# Mutating a minibinder against a phage envelope protein

The target is a phage envelope protein.

Target sequence: MFTIEQIKAAHSKVKSGADFPAYIQDIKSLGVTFYKTYVTDGHTDYYGPNDYKKSSISSHEAILINDQCETEQFKAALKAHQNGQSDYSTFITMSAKLGIEKWTVCMDKMTCTYFDKKGKAILVEEIPH

Starting binder: GDAERDRAYAALRQQLADLGQSIQRVAEEGLQGDPRVMRALRRQLDRTRAAHNELFGGTPMSDRYRIAYATLFYLDQLVVELENQ

Folding the sequences together gives this model.
Amino acid sequence: MFTIEQIKAAHSKVKSGADFPAYIQDIKSLGVTFYKTYVTDGHTDYYGPNDYKKSSISSHEAILINDQCETEQFKAALKAHQNGQSDYSTFITMSAKLGIEKWTVCMDKMTCTYFDKKGKAILVEEIPH
Amino acid sequence: GDAERDRAYAALRQQLADLGQSIQRVAEEGLQGDPRVMRALRRQLDRTRAAHNELFGGTPMSDRYRIAYATLFYLDQLVVELENQ
Repeated sequence: MFTIEQIKAAHSKVKSGADFPAYIQDIKSLGVTFYKTYVTDGHTDYYGPNDYKKSSISSHEAILINDQCETEQFKAALKAHQNGQSDYSTFITMSAKLGIEKWTVCMDKMTCTYFDKKGKAILVEEIPH
Repeated sequence: GDAERDRAYAALRQQLADLGQSIQRVAEEGLQGDPRVMRALRRQLDRTRAAHNELFGGTPMSDRYRIAYATLFYLDQLVVELENQ
């Protein structure tokens, strides 16, 4: 079964440049079926078959996730971030303020889904592959 | 033209690969406790983001853009993780 070290190492390929679709295929080959990244502290839960799970450490101090989800404002913030208008830390802070609790990347569907605190899917995006 | 953009994209992909290797080396060697190492890593990330934004700033989202963006986003997350260890 996979370890956190194997997952982190999957992004560092010498000759072809690390890219996200390749990273997704590499961790899928390690047995990851989906993973969830939590906005509150930046940790990621990696899931495998038979309820196997490994978690990363928190990447920042906990931040409050707004109970009200501002769906249209989040979609705009995501688009701005995708256009290079913010870095990861800024996007995390904005996501918390706008009520996004986590996003889930599903290896089989090749999708990223953003959820509010009530478990409602706010936005689904296809991962290019 | 198109050849120029292809060369810039190849250079960006190489910068992303180099950044990934730098992150891996810092983590494997336990160097994240050294602020000089982490400042250098953050500068490398910032240069890579700047190259990405130079190449793709103001353009419609293409597959090349989306792949490079997602890669940079993930690598930025890993650097933040190291900075907080």

All structures and binding effects here are computed, not measured.

## N53S and E81Y

N53S with E81Y vs. the starting baseline: a predicted tie for binding. Binder Ser53 keeps asparagine's contact with target Gly84 and adds a hydrogen bond to the target's Asn83 backbone. Binder Tyr81 reaches target Ile57 as well as Ser59. Elsewhere, hydrogen bonds are both gained and lost, so the changes may cancel. Neither mutation is kept.

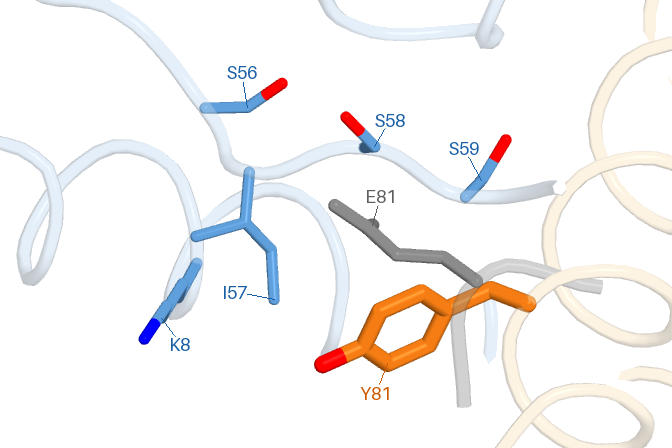
E81Y near target Ile57 and Ser59, with the old side chain gray, the new one orange and target residues blue. Each close-up shows one of several predicted models, with close polar atoms joined by dashes; only those that persist from model to model count as bonds in the text.

## Y74M

Y74M is predicted to stabilize the complex greatly. Binder Tyr74, on helix 3, lies against target His11, Phe20 and Tyr23 and hydrogen-bonds to that tyrosine. Methionine gives up the bond, keeps those neighbors and adds target Val14, which binder Leu75 now touches too. A flexible, nonpolar side chain probably fits this largely hydrophobic patch better than a rigid ring. This becomes the baseline.

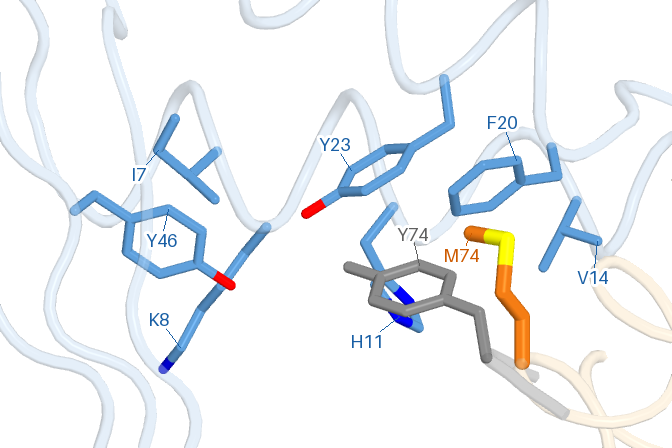
Y74M among target His11, Val14, Phe20 and Tyr23.

## I67H

In this binder, I67H is a predicted setback for binding. Binder Ile67 spans target Asp19, Pro21 and Pro128, whereas histidine reaches only the prolines. The backbone hydrogen bond between binder Gln21 and target Lys15 also disappears. A branched aliphatic group seems to suit these loops better than a polar ring, and isoleucine stays.

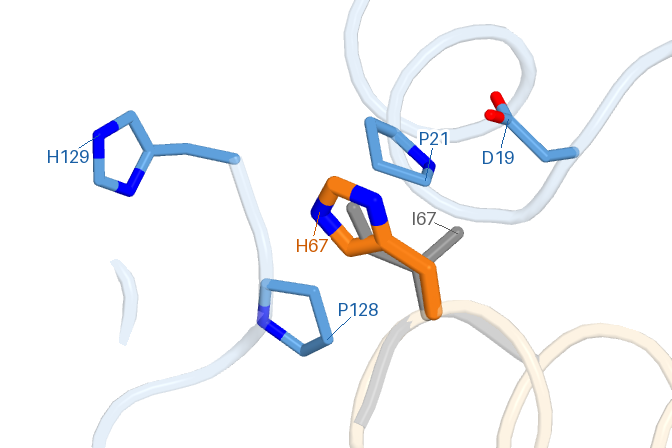
I67H beside target Asp19, Pro21 and Pro128.

## D76W and L78N

Predicted binding strength with D76W and L78N is far below the baseline's. Binder Asp76, although near the like charge of target Asp87, hydrogen-bonds to the target's Tyr88 backbone, while binder Leu78 rests against target His11 and Lys15. The variant cannot be placed reliably, so its contacts are unknown. Tryptophan's bulk or the loss of leucine's packing could be responsible, and both mutations are dropped.

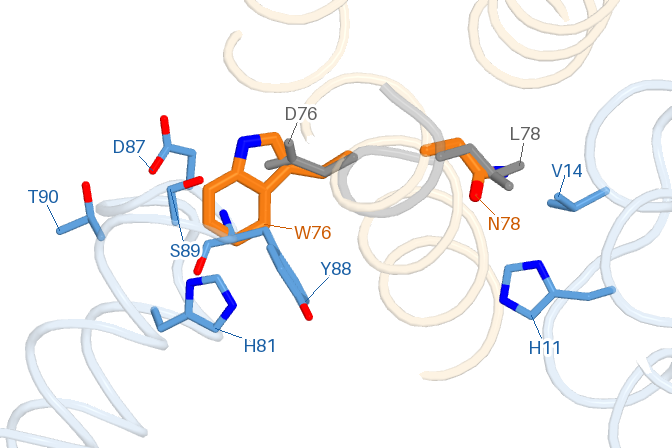
D76W and L78N laid onto the earlier pose, near target His11, Asp87 and Tyr88.

## N53R

N53R vs. the baseline: the predicted binding advantage goes to the variant. On binder helix 2, arginine preserves asparagine's packing and backbone hydrogen bond at target Gly84, and extends to target Asn83. Its length may help it cover this stretch. Farther away, binder Gln77 gains a hydrogen bond to target His11. N53R is carried forward.

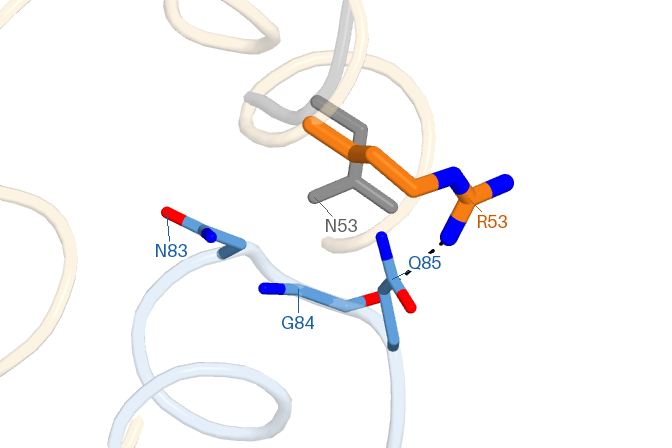
N53R alongside target Asn83, Gly84 and Gln85.

## Q24N

Q24N leaves the modelled stability of the complex about unchanged. Binder Gln24, on helix 1, touches and hydrogen-bonds to target Lys15. The shorter asparagine keeps the contact without the bond, suggesting that the bond contributes little. The baseline stands.

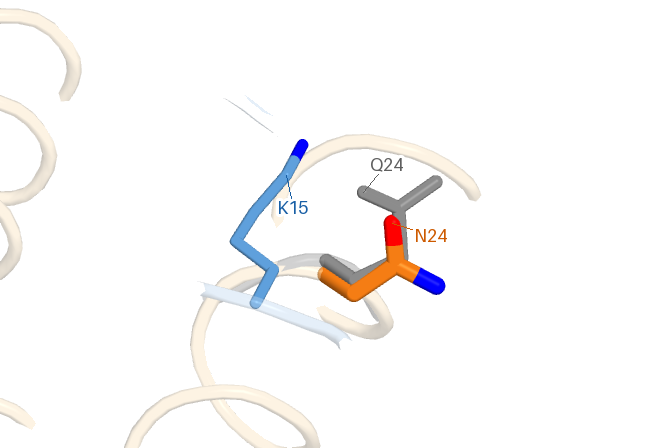
Q24N next to target Lys15.

## E81I

Introduced here, E81I is expected to weaken binding. Binder Glu81 has no persistent target contact in this baseline, while isoleucine touches target Ser59. However, binder Arg53 loses target Asn83, and binder Gln77 loses its hydrogen bond to target His11. Those indirect losses may outweigh a nonpolar contact with a small polar residue. Glutamate stays.

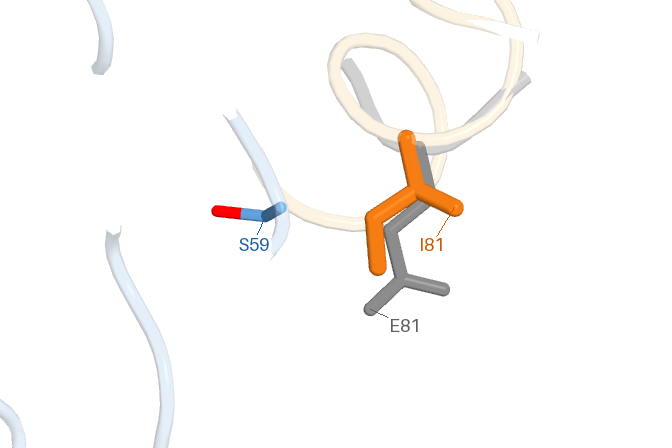
E81I next to target Ser59.

## Y65S and L78N

With Y65S and L78N, computed binding strength seems level with the baseline. Binder Tyr65 hydrogen-bonds to target Gln82 and Asn83, whereas the small serine makes no lasting contact. Binder Asn78 trades leucine's packing for a hydrogen bond to target His11. Neither is kept, but tolerance of L78N here points to D76W as the likelier cause of the earlier large loss.

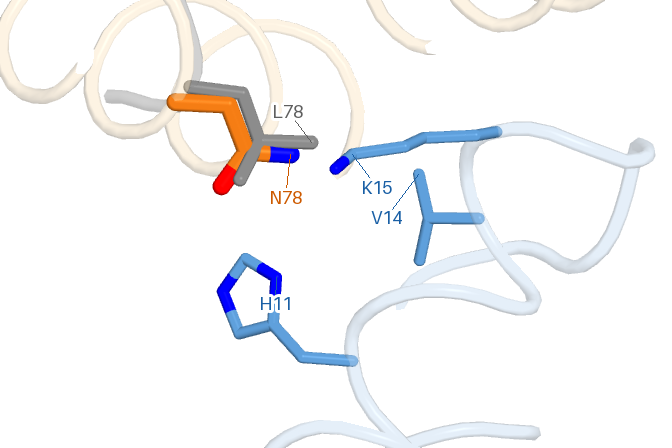
L78N near target His11, Val14 and Lys15.

## D63R and Y65K

D63R with Y65K vs. the baseline: predicted binding favors the variant. Binder Asp63 has no stable target partner, and arginine only grazes target Pro21, Pro128 and His129. Binder Lys65 keeps a hydrogen bond to target Asn83 but sheds tyrosine's other contacts.

Elsewhere, binder Arg13 gains a salt bridge to target Asp19, and binder His52 a hydrogen bond to the target's Gln82 backbone. Added positive charge may suit the site's acidic residues, though neither mutation is tested alone. Both join the baseline.

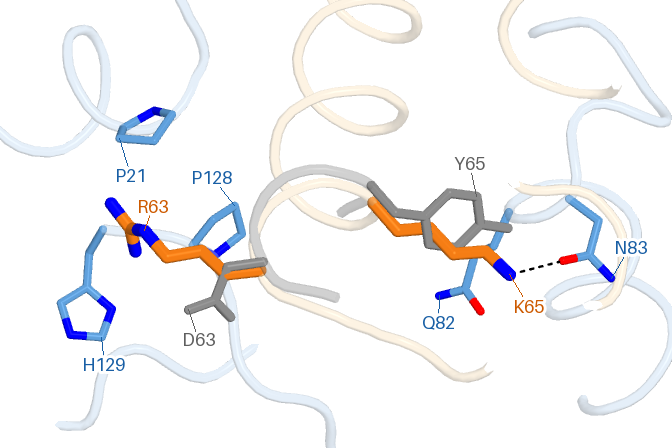
Y65K and D63R with target Pro21, Asn83, Pro128 and His129.

## R42M and L75Y

Together, R42M and L75Y are predicted to destabilize the complex. Methionine removes the salt bridge from binder Arg42 to target Asp87. Binder Tyr75 touches target Val14 as leucine does, but binder Gln21 and Ile23 lose their hold on target Lys15. The missing charge pair, the larger ring or both could be at fault. Neither mutation is kept.

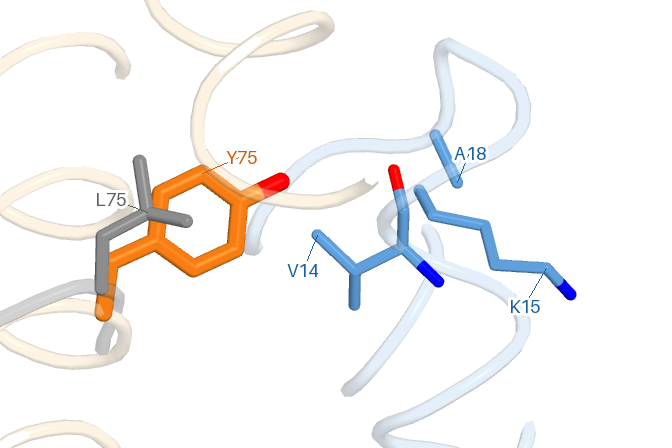
L75Y near target Val14, Lys15 and Ala18.

## Q24N on the current baseline

In this background, Q24N is a neutral change for predicted binding. Binder Gln24 now hydrogen-bonds to target Ser16. Asparagine loses that bond while still touching target Lys15, so a hydrogen bond from this position again looks dispensable. The baseline is unchanged.

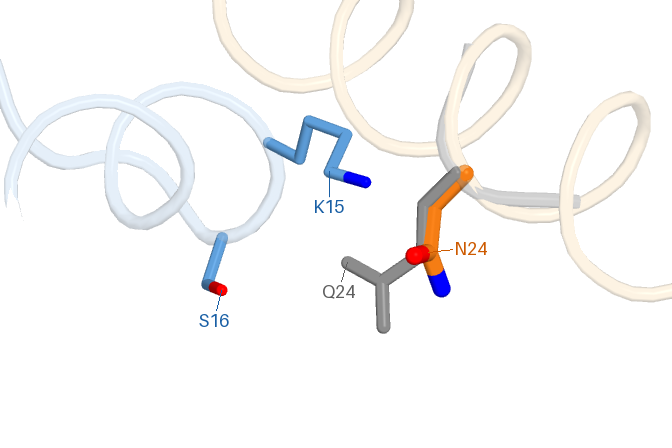
Q24N beside target Lys15 and Ser16.

## Q77L and L78V

Modelled binding strength with Q77L and L78V roughly matches the baseline. Binder Leu77 lies against target Tyr88 just as glutamine does, while binder Val78, shorter than leucine, only brushes target His11 and Lys15. Close packing at binder position 78 appears optional. Neither mutation is adopted.

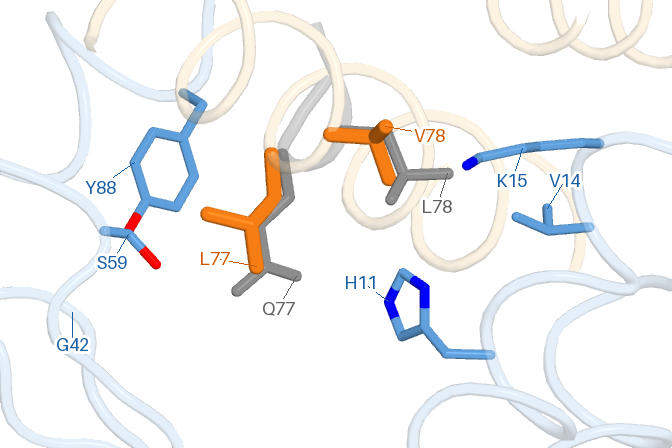
Q77L and L78V with target His11, Lys15 and Tyr88.

## R66N and A70R

R66N with A70R vs. the baseline: advantage to the variant in predicted binding. Binder Asn66 retains arginine's hydrogen bond to the target's Glu126 backbone and its contact with target Pro128. Binder Ala70 touches only target Phe20, but arginine also lies along target Ile127 and Pro128 and forms a salt bridge with target Glu125.

Arginine offers a nonpolar stem for packing and a charged tip for pairing. That plausibly explains the gain, although A70R is not tested without R66N. Both are carried forward.

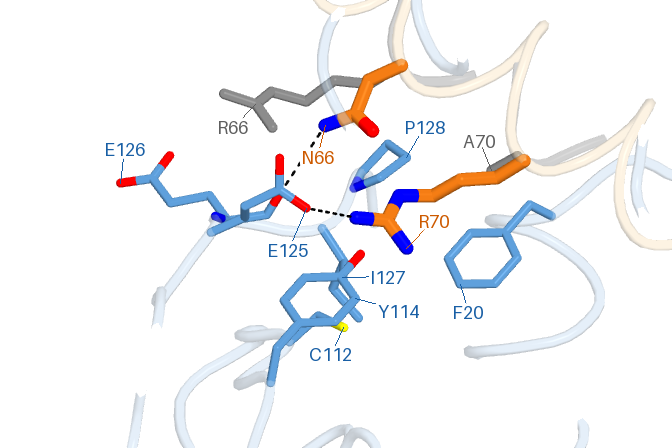
A70R and R66N with target Phe20, Glu125, Glu126, Ile127 and Pro128.

## Y69K

Y69K is computed to destabilize the complex severely. Binder Tyr69 sits against target His81 and Gln82 and hydrogen-bonds to the latter. Lysine finds no consistent partner, and the salt bridge from binder Arg13 to target Asp19 is among the other losses. The broad ring probably helps seat the binder on this target helix, so tyrosine stays.

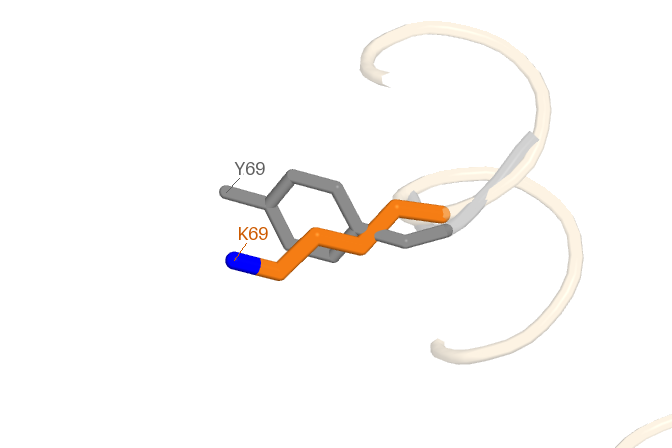
Y69K with the old binder laid onto the new pose and no target residue near enough to draw.

## R63S

Introduced into this binder, R63S is predicted to be neutral for binding. Binder Arg63 only skims target Pro21, Pro128 and His129, and serine keeps a faint contact with that Pro128. Positive charge here seems unnecessary, so the earlier paired gain may reflect removal of aspartate, or Y65K. The baseline keeps arginine.

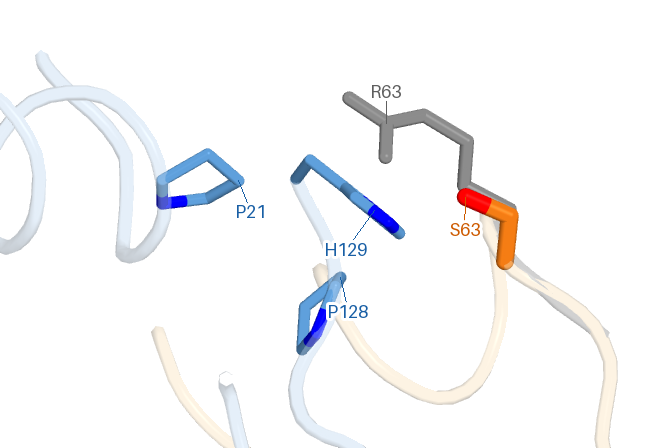
R63S near target Pro21, Pro128 and His129.

## R49K and F73N

Expected binding strength with R49K and F73N is far lower than for the baseline. Binder Arg49 contacts target Gly84 and Asp87, and binder Phe73 nestles among target His81, Tyr88 and Trp103. The variant has no trustworthy binding geometry. Putting a small polar group in that aromatic cluster looks more damaging than exchanging basic residues, but the effects cannot be separated. Both are dropped.

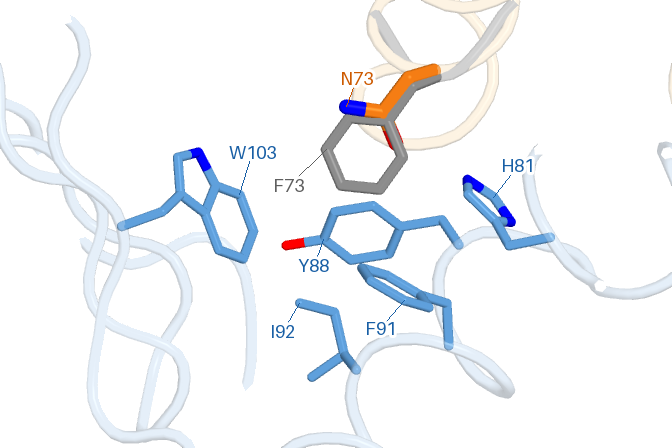
F73N laid onto the earlier pose, among target His81, Tyr88, Phe91 and Trp103.

## E81R

E81R vs. the baseline: a large predicted binding advantage to the baseline, which stays. Binder Glu81 now touches and hydrogen-bonds to target Ser59. The arginine variant's placement is too uncertain for contacts to explain the loss. Charge reversal may matter, though the earlier tie involving tyrosine suggests that an acid is not essential.

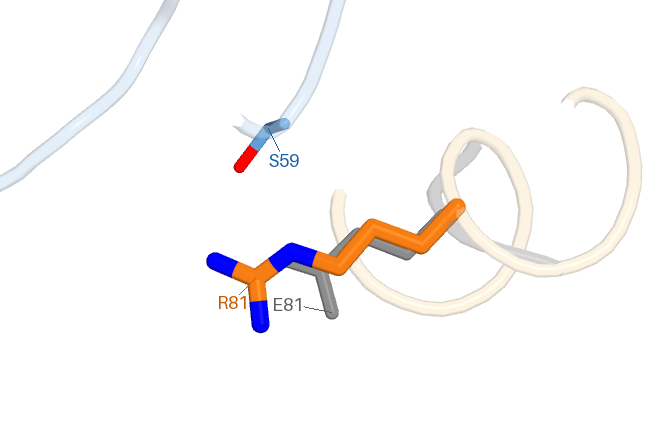
E81R laid onto the earlier pose, beside target Ser59.

## H52Y and N66K

H52Y with N66K leaves the predicted stability of the complex essentially unchanged. Binder Tyr52 keeps histidine's hydrogen bond to the target's Gln82 backbone and adds packing against target Gln82 and Gly84. Binder Lys66 swaps a backbone hydrogen bond for a salt bridge at target Glu126. Losses elsewhere, including the hydrogen bond from binder Tyr69 to target Gln82, may offset these gains. Neither is kept.

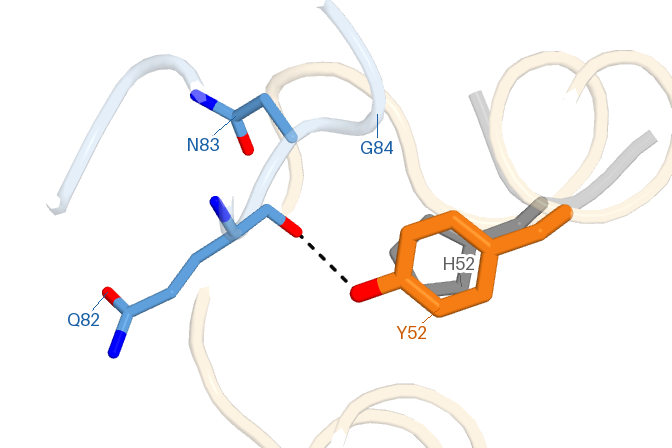
H52Y beside target Gln82, Asn83 and Gly84.

## What the predictions favor

The best design carries N53R, D63R, Y65K, R66N, A70R and Y74M. It is predicted to bind far better than the start, with a confidently modelled interface.

Final binder: GDAERDRAYAALRQQLADLGQSIQRVAEEGLQGDPRVMRALRRQLDRTRAAHRELFGGTPMSRRKNIAYRTLFMLDQLVVELENQ

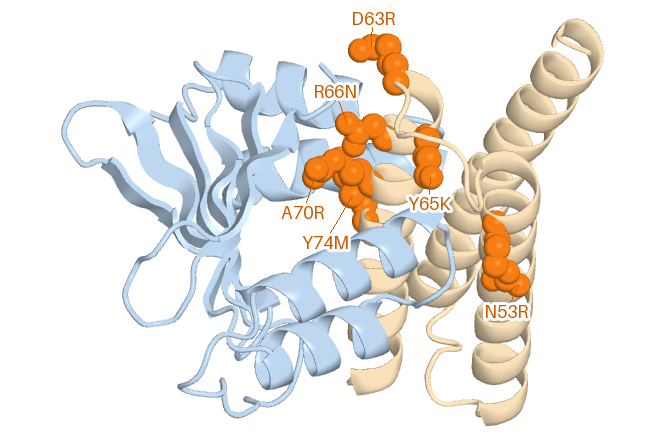
The final complex, with the target pale blue, the binder pale orange and side chains that differ from the start as orange spheres.

The predictions favor an interface centered on binder helix 3. They prefer flexible, nonpolar Met74 against target Val14, Phe20 and Tyr23, aliphatic Ile67 against target Pro21 and Pro128, and aromatic Tyr69 against target His81 and Gln82. The target's Tyr88 and Trp103 probably need a ring such as binder Phe73 as well.

Around that core, long basic side chains do well at particular spots: binder Arg53 at target Gly84 and, on evidence from paired mutations, binder Arg70 at target Glu125, Lys65 at target Asn83 and Arg42 at target Asp87. Binder positions 24, 63, 77 and 78 look more forgiving.

In the binder, the predictions argue against histidine at 67, lysine at 69, isoleucine or arginine at 81, and probably a small polar residue at 73 or a bulky replacement for Asp76.